The starting design was an 83-residue minibinder modelled against a bacterial 7-cyano-7-deazaguanine synthase. It sat mainly on a late helix of the target and the C-terminal tail that follows. All structures and binding outcomes here were computed from models of the complex, and none was measured.

Target sequence: MKAVILLSGGLDSSTILYKAKADGCECHAISFDYQQRHRQELQSALTVAKKAAIAKHQVVNFDLRQWGGSALTDDAIDLPQQRSLDEMSQNIPVTYVPARNTIFLSFALGYAEAIAAERVYIGVNALDYSGYPDCRPDYIEAMQEVFRLGTKQGREGQPIKIVAPLINLKKTEIIQLGNELGVPWELTWSCYAGNDVACGVCDSCRLRLAAFAELGLVDPLVYA

Starting binder sequence: GKNKRPLAMIKLTGKDPEEEVKQAIEKLEEYKKYYEKKGIKFKIPSKEELLKVVKQARKADDKDNMLLVVRNGKLYLEKKPKQ

Predicted structure:
Amino acid sequence: MKAVILLSGGLDSSTILYKAKADGCECHAISFDYQQRHRQELQSALTVAKKAAIAKHQVVNFDLRQWGGSALTDDAIDLPQQRSLDEMSQNIPVTYVPARNTIFLSFALGYAEAIAAERVYIGVNALDYSGYPDCRPDYIEAMQEVFRLGTKQGREGQPIKIVAPLINLKKTEIIQLGNELGVPWELTWSCYAGNDVACGVCDSCRLRLAAFAELGLVDPLVYA
Amino acid sequence: GKNKRPLAMIKLTGKDPEEEVKQAIEKLEEYKKYYEKKGIKFKIPSKEELLKVVKQARKADDKDNMLLVVRNGKLYLEKKPKQ
């Protein structure tokens, strides 16, 4: 059956792509270019999708910075332009895109309805990124209701299902699952630093490296 | 990039320090093979250096959460990141 896969190119999103393949789905991946700072993750999404030989990979382009003065953190380009001392107000948290999964799931729903897909896979994980409101099970339940009410097939009793297979897994368990599924870890990207080589010192890199070490495995990325 | 600095990370198990060092060397040889296939030299610290750091790890307050890190031939002891 057709499934839409939210594929960012990281460890988690690549694992859910391979999980959907193992579930017997015809996989249609969707990735987002919203003017994020490090584009290496998007390149990894393209490479992973190509390696997985999936049916189709869509990239949706938009610029969340267009909202200007929204709950989004303005990037460093905007701050210097507005005289870096305007407010001394680093009130807006640095890097997180508010409502991001809601935005992503909304695009995924529209795409899923258009192609008559039965499932949308999302790689949310509540344990590693604790406290993010759009990664919790109750958030997923609410979005499932949106999928039911907001589509013809949902109103007819066949709602598009949100599948979040990693939501309660530790990073080590995600790696174990991905190993069983054949995820090519060397093609995935976890680093937030924005360089062409993973830094090995940011929280994301360290969580990944520690999880591989706990399993007695070599992480196949080259680090700076 | 030219500034590749190979990294290895090994969980310490709290076993006998000599056995821990033996197992660490075996894992570091796996890392060395991996990096050399990619054209990157990976220097394994001496057994003596490894034993010294493993013994230090056993004295740490949170010794069960310690990781042995090799970066660019240098040896470090680090805490496991919070889960």

The binder's strands laid Leu7, Met9 and Leu67 over the target helix around Leu209 and Ala210. Beside that hydrophobic patch, binder Lys11 and Lys80 formed salt bridges with target Glu214, and binder Glu78 formed one with target Arg206. The binder's first helix followed the tail, setting Lys27, Tyr31, Tyr34 and Tyr35 along target Gly216 to Val222.

The first variant changed glutamate 30 to arginine and was predicted to perform worse against the target than the starting design. Glu30, on the binder's first helix, had only grazed target Val218. With arginine the complex could not be placed reliably, so no particular contact explained the decline. Glu30 was kept.

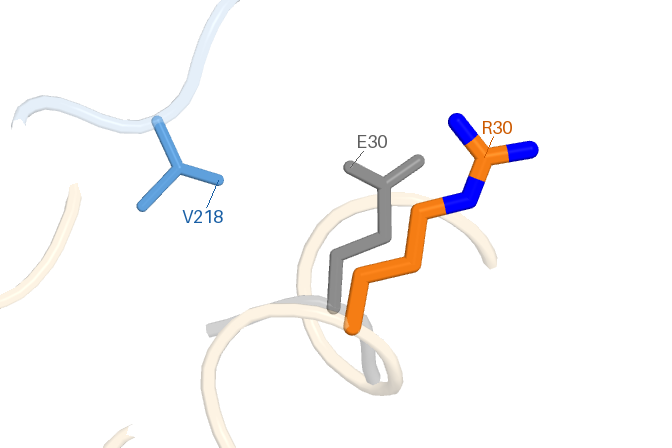
Glutamate 30 to arginine, overlaid on the earlier pose near target Val218, with the old side chain gray, the new one orange and target residues blue. Throughout, dashed lines are the polar contacts of just the one model drawn; only those that persist from model to model count as bonds in the text.

For lysine 2 to serine, the computed effect on binding was favorable. Neither residue made a lasting target contact from this N-terminal loop, so the benefit was presumably indirect. Nearby, binder Lys4 shifted from target Val222 to Ala224. Binder Leu7 reached target Gly200 and binder Lys27 reached Val218, while binder Arg5 and Met9 lost their hold on Ala224 and Ala213, respectively. This variant became the working design.

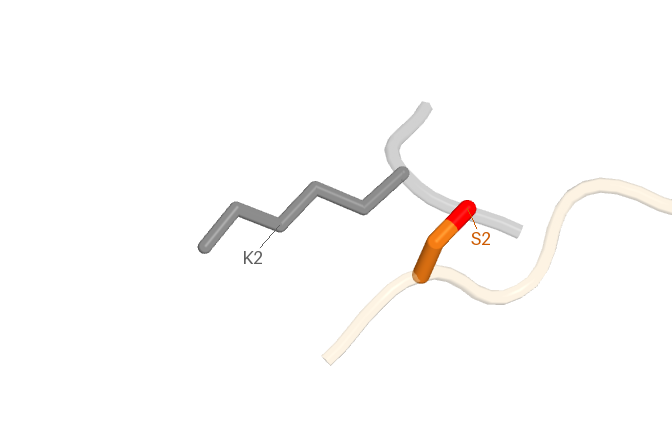
Lysine 2 to serine, with the old binder overlaid on the new pose and no target residue close enough to draw.

On changing arginine 5 to valine, affinity was expected to decrease. In the working design, this loop arginine only brushed target Tyr223 and Ala224. Valine rested against Ala224 and made a backbone-to-backbone hydrogen bond with Tyr223, but the contacts gained alongside Ser2 disappeared. A closer local fit apparently did not make up for the shifts elsewhere, and the change was dropped.

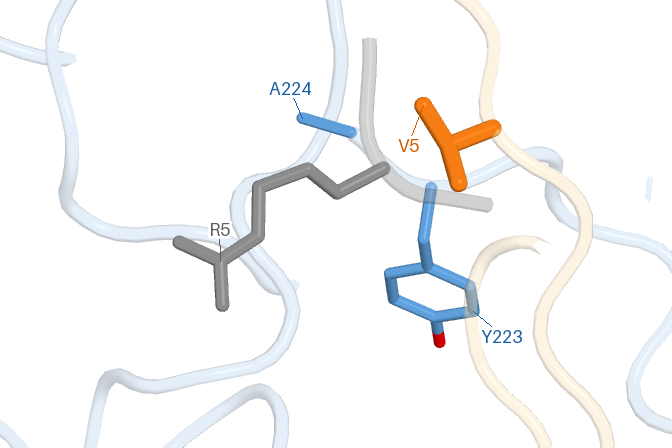
Arginine 5 to valine, beside target Tyr223 and Ala224.

With arginine 5 to leucine, predicted binding weakened. Leucine made only glancing contact with the same target residues. Despite some new packing elsewhere, binder Tyr35 lost both its packing and its hydrogen bond with target Tyr223, and binder Lys27 left Val218. Arg5 stayed.

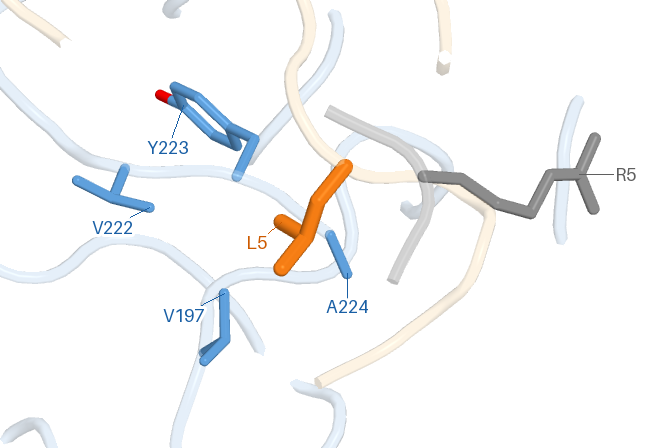
Arginine 5 to leucine, with target Val197, Val222, Tyr223 and Ala224.

The arginine 5 to isoleucine variant performed worse than the working design in the model and was set aside. It reproduced the contacts seen with valine, including the backbone bond to target Tyr223. All three aliphatic replacements had cost the contact between binder Lys27 and target Val218, suggesting that arginine's long, charged side chain helped seat the binder as a whole.

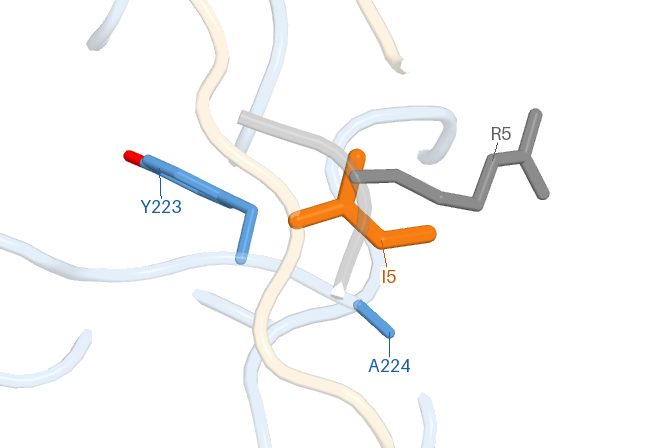
Arginine 5 to isoleucine near target Tyr223 and Ala224, with the old binder overlaid on the new pose.

The change of tyrosine 34 to valine had a favorable predicted effect. From the binder's first helix, tyrosine had covered target Val218 and Pro220. Valine touched only Pro220, while binder Ile40 came against target Val222. A compact hydrophobic side chain may have suited the proline ring and let the tail settle more comfortably. Val34 joined Ser2 in the working design.

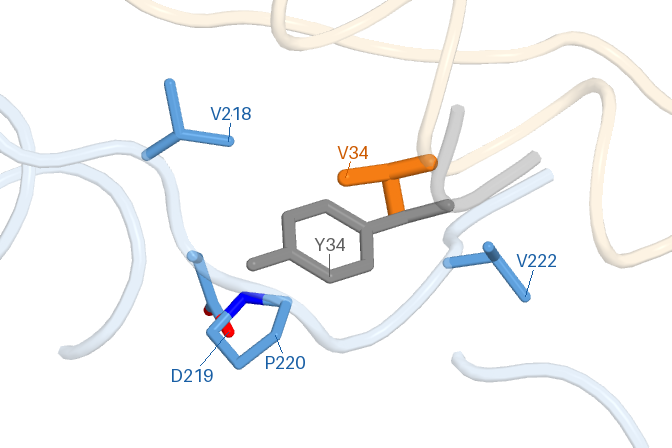
Tyrosine 34 to valine, with target Val218, Asp219, Pro220 and Val222.

After a change of lysine 82 to arginine, affinity was expected to stay about level. Lysine, in the binder's C-terminal loop, had leaned on target Leu85, whereas arginine merely skimmed target Leu207. The Leu85 contact therefore seemed to contribute little. Lys82 was retained.

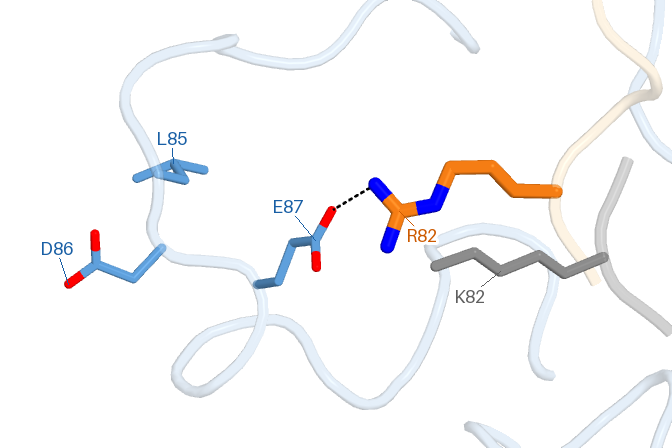
Lysine 82 to arginine, near target Leu85, Asp86 and Glu87.

With leucine 67 to lysine, modelled binding weakened sharply. Leucine had extended from the binder's second strand onto target Ala210, which lysine hardly reached. Binder Tyr35 also came away from target Tyr223, and binder Ile40 from Val222. A charge was probably a poor match for this nonpolar patch, and the disturbance appeared to spread to the tail. The change was discarded.

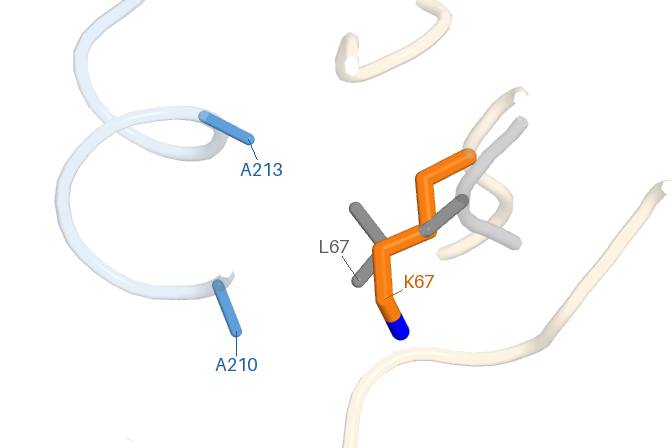
Leucine 67 to lysine, facing target Ala210 and Ala213.

The lysine 27 to arginine variant was predicted to perform far worse than the working design. Both helix side chains hydrogen-bonded to the backbone of target Gly216 and touched Val218, and arginine also pressed against Gly216. Elsewhere, packing was lost between binder Met9 and target Ala210, binder Tyr35 and target Tyr223, and binder Lys4 and target Ala224. The bulkier guanidinium group may have nudged the binder out of position. Lys27 remained.

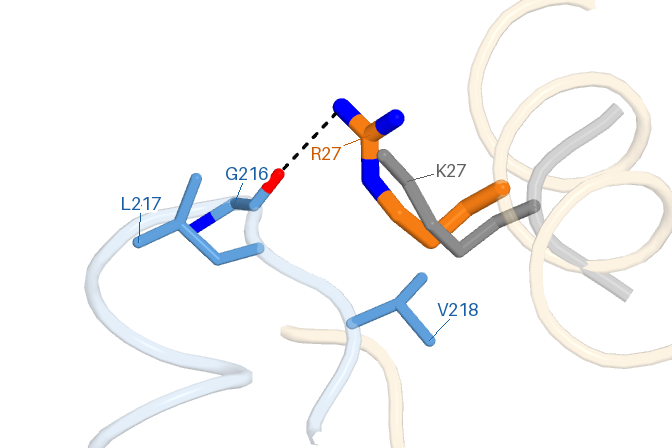
Lysine 27 to arginine, beside target Gly216, Leu217 and Val218.

For glutamine 83 to histidine, the computed effect was roughly neutral. The binder's terminal glutamine had lain against target Lys170, while histidine found no steady partner. That contact appeared dispensable, and the working design stood unchanged.

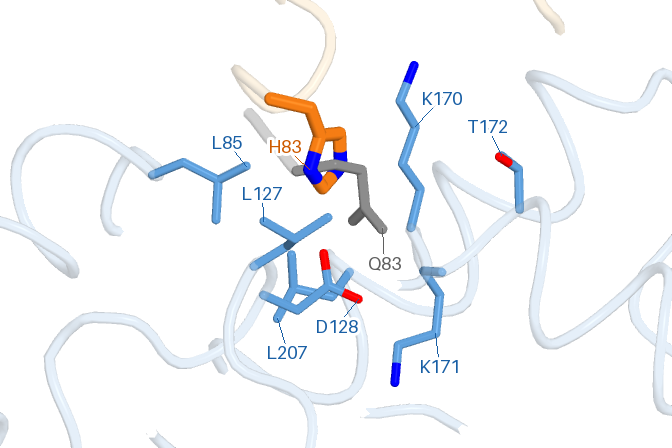
Glutamine 83 to histidine, with target residues including Lys170, Lys171 and Thr172.

On changing glutamine 83 to valine, affinity was expected to stay much the same. Valine formed a hydrogen bond from its backbone to target Thr172 and nestled among Thr172, Ala210, Ala211 and Glu214. Neither losing nor adding contacts here had mattered much, perhaps because a chain end is mobile and costly to fix in place. Gln83 was kept.

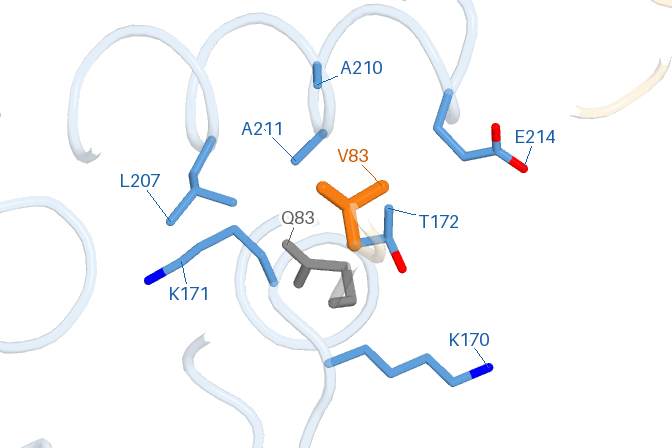
Glutamine 83 to valine, with target residues including Thr172, Ala210, Ala211 and Glu214.

With isoleucine 40 to arginine, predicted binding improved. This binder loop position gave up packing against target Val222 for a hydrogen bond to the backbone of Tyr223. The N-terminal loop rearranged too: binder Arg5 bonded to the backbone of target Cys199 and lay against Val201, and binder Pro6 met Gly200. Binder Leu7 left Gly200 and Leu209, and binder Lys4 left Ala224. A long hydrogen-bond donor plausibly suited the tail's exposed backbone. Arg40 entered the working design.

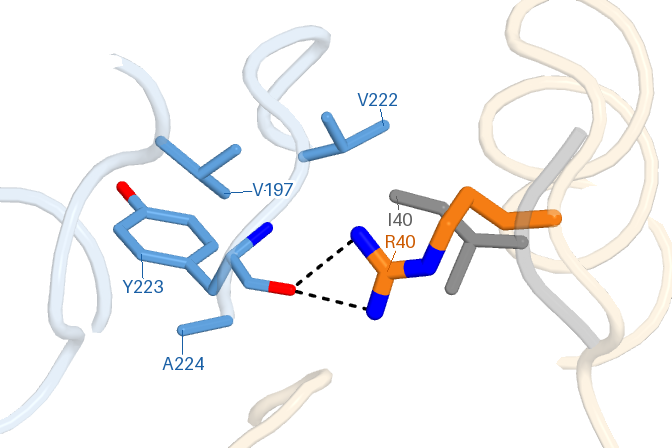
Isoleucine 40 to arginine, with target Val197, Val222, Tyr223 and Ala224.

The lysine 38 to arginine variant performed on par with the working design in the model. Both side chains, late in the binder's first helix, rested on target Val222, probably through the aliphatic stem they share. Lys38 was left in place.

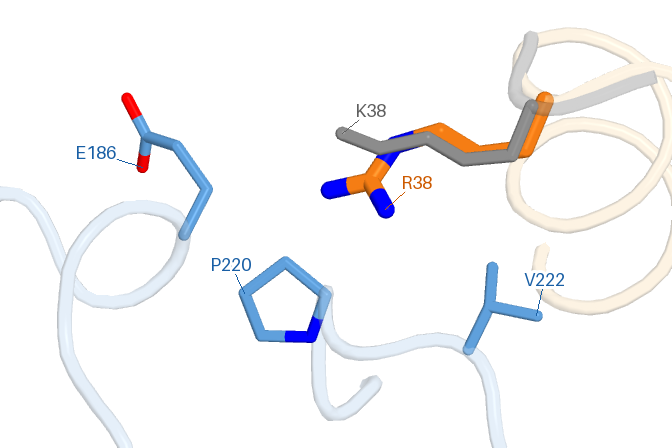
Lysine 38 to arginine, near target Glu186, Pro220 and Val222.

The change of tyrosine 31 to glutamine had a strongly unfavorable predicted effect. Glutamine preserved this helix position's contact with target Val218 and its hydrogen bond to the Asp219 backbone. However, binder Arg5 and Pro6 let go of target Cys199 to Val201, and binder Leu7 returned to Gly200 and Leu209. The aromatic ring likely supplied a broad, rigid surface that a flexible amide could not replace. Tyr31 stayed.

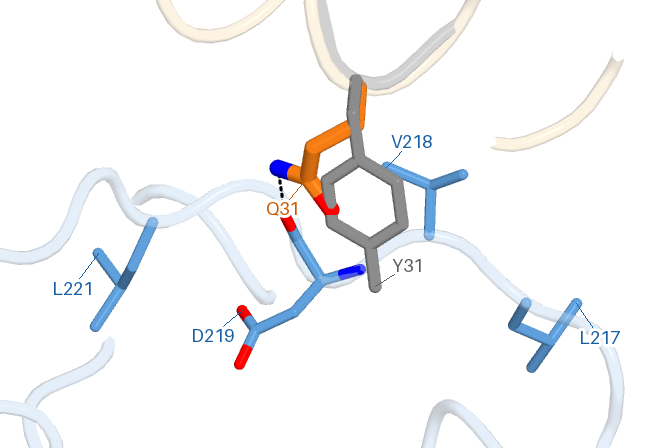
Tyrosine 31 to glutamine, with target Leu217, Val218, Asp219 and Leu221.

After a change of lysine 80 to isoleucine, affinity was expected to fall. Isoleucine still touched target Glu214 from the binder's C-terminal loop but could not form lysine's salt bridge. Binder Lys11 lost its bridge to that glutamate as well, and binder Arg5 lost its bond to target Cys199. Leaving the carboxylate without its positive partners was the likely cost, and the change was rejected.

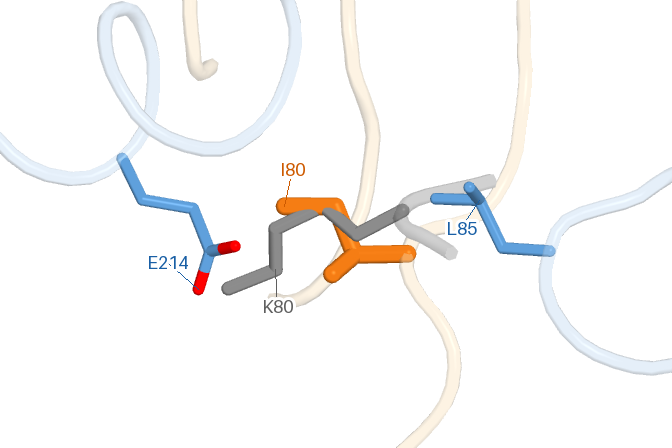
Lysine 80 to isoleucine, beside target Leu85 and Glu214.

With arginine 40 to lysine, modelled binding weakened. The hydrogen bond to the target Tyr223 backbone vanished, leaving only a faint contact with target Val197. Since both isoleucine and lysine fared worse here, arginine's reach and hydrogen-bonding geometry seemed to matter beyond charge alone. Arg40 was retained.

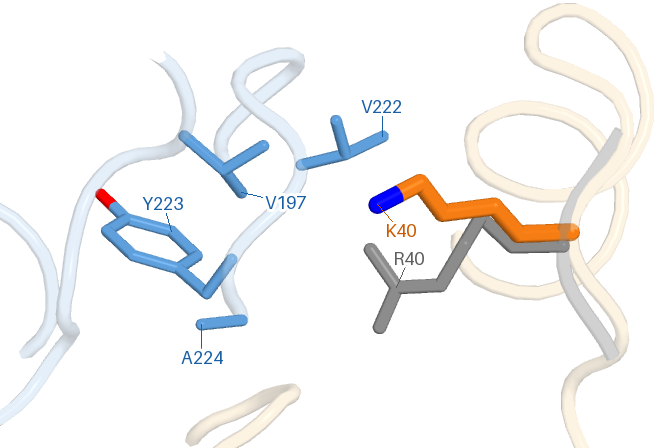
Arginine 40 to lysine, with target Val197, Val222, Tyr223 and Ala224.

The best design overall carried lysine 2 to serine, tyrosine 34 to valine and isoleucine 40 to arginine. It was predicted to bind far better than the start, with a confidently modelled interface.

Final binder sequence: GSNKRPLAMIKLTGKDPEEEVKQAIEKLEEYKKVYEKKGRKFKIPSKEELLKVVKQARKADDKDNMLLVVRNGKLYLEKKPKQ

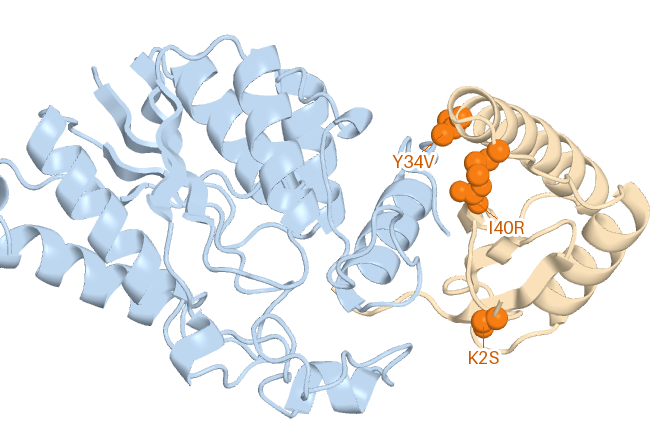
The whole final complex, with the target pale blue, the binder pale orange and the side chains that differ from the start as orange spheres.

Overall, the predictions favored a binder that covered the target's nonpolar helix patch and gripped the backbone of its tail. On the helix, binder position 67 needed a hydrophobic side chain over target Ala210, and position 80 a positive one for Glu214. Binder Met9, Lys11 and Glu78 also contacted this helix but were never varied. Along the tail, the preferred binder residues were lysine at 27 for the Gly216 backbone, an aromatic tyrosine at 31 for Val218 and Asp219, a compact valine at 34 for Pro220, and arginine at 40 for the Tyr223 backbone. Serine at binder position 2 appeared to help indirectly, while positions 38, 82 and 83 tolerated the changes tried.

The predictions argued against a charge at binder position 67, loss of the ring at 31, aliphatic residues at 5 or 80, and arginine at 30. They also warned against treating lysine and arginine as interchangeable at 27 or 40, and against judging a change by its own new contacts without checking the rest of the interface.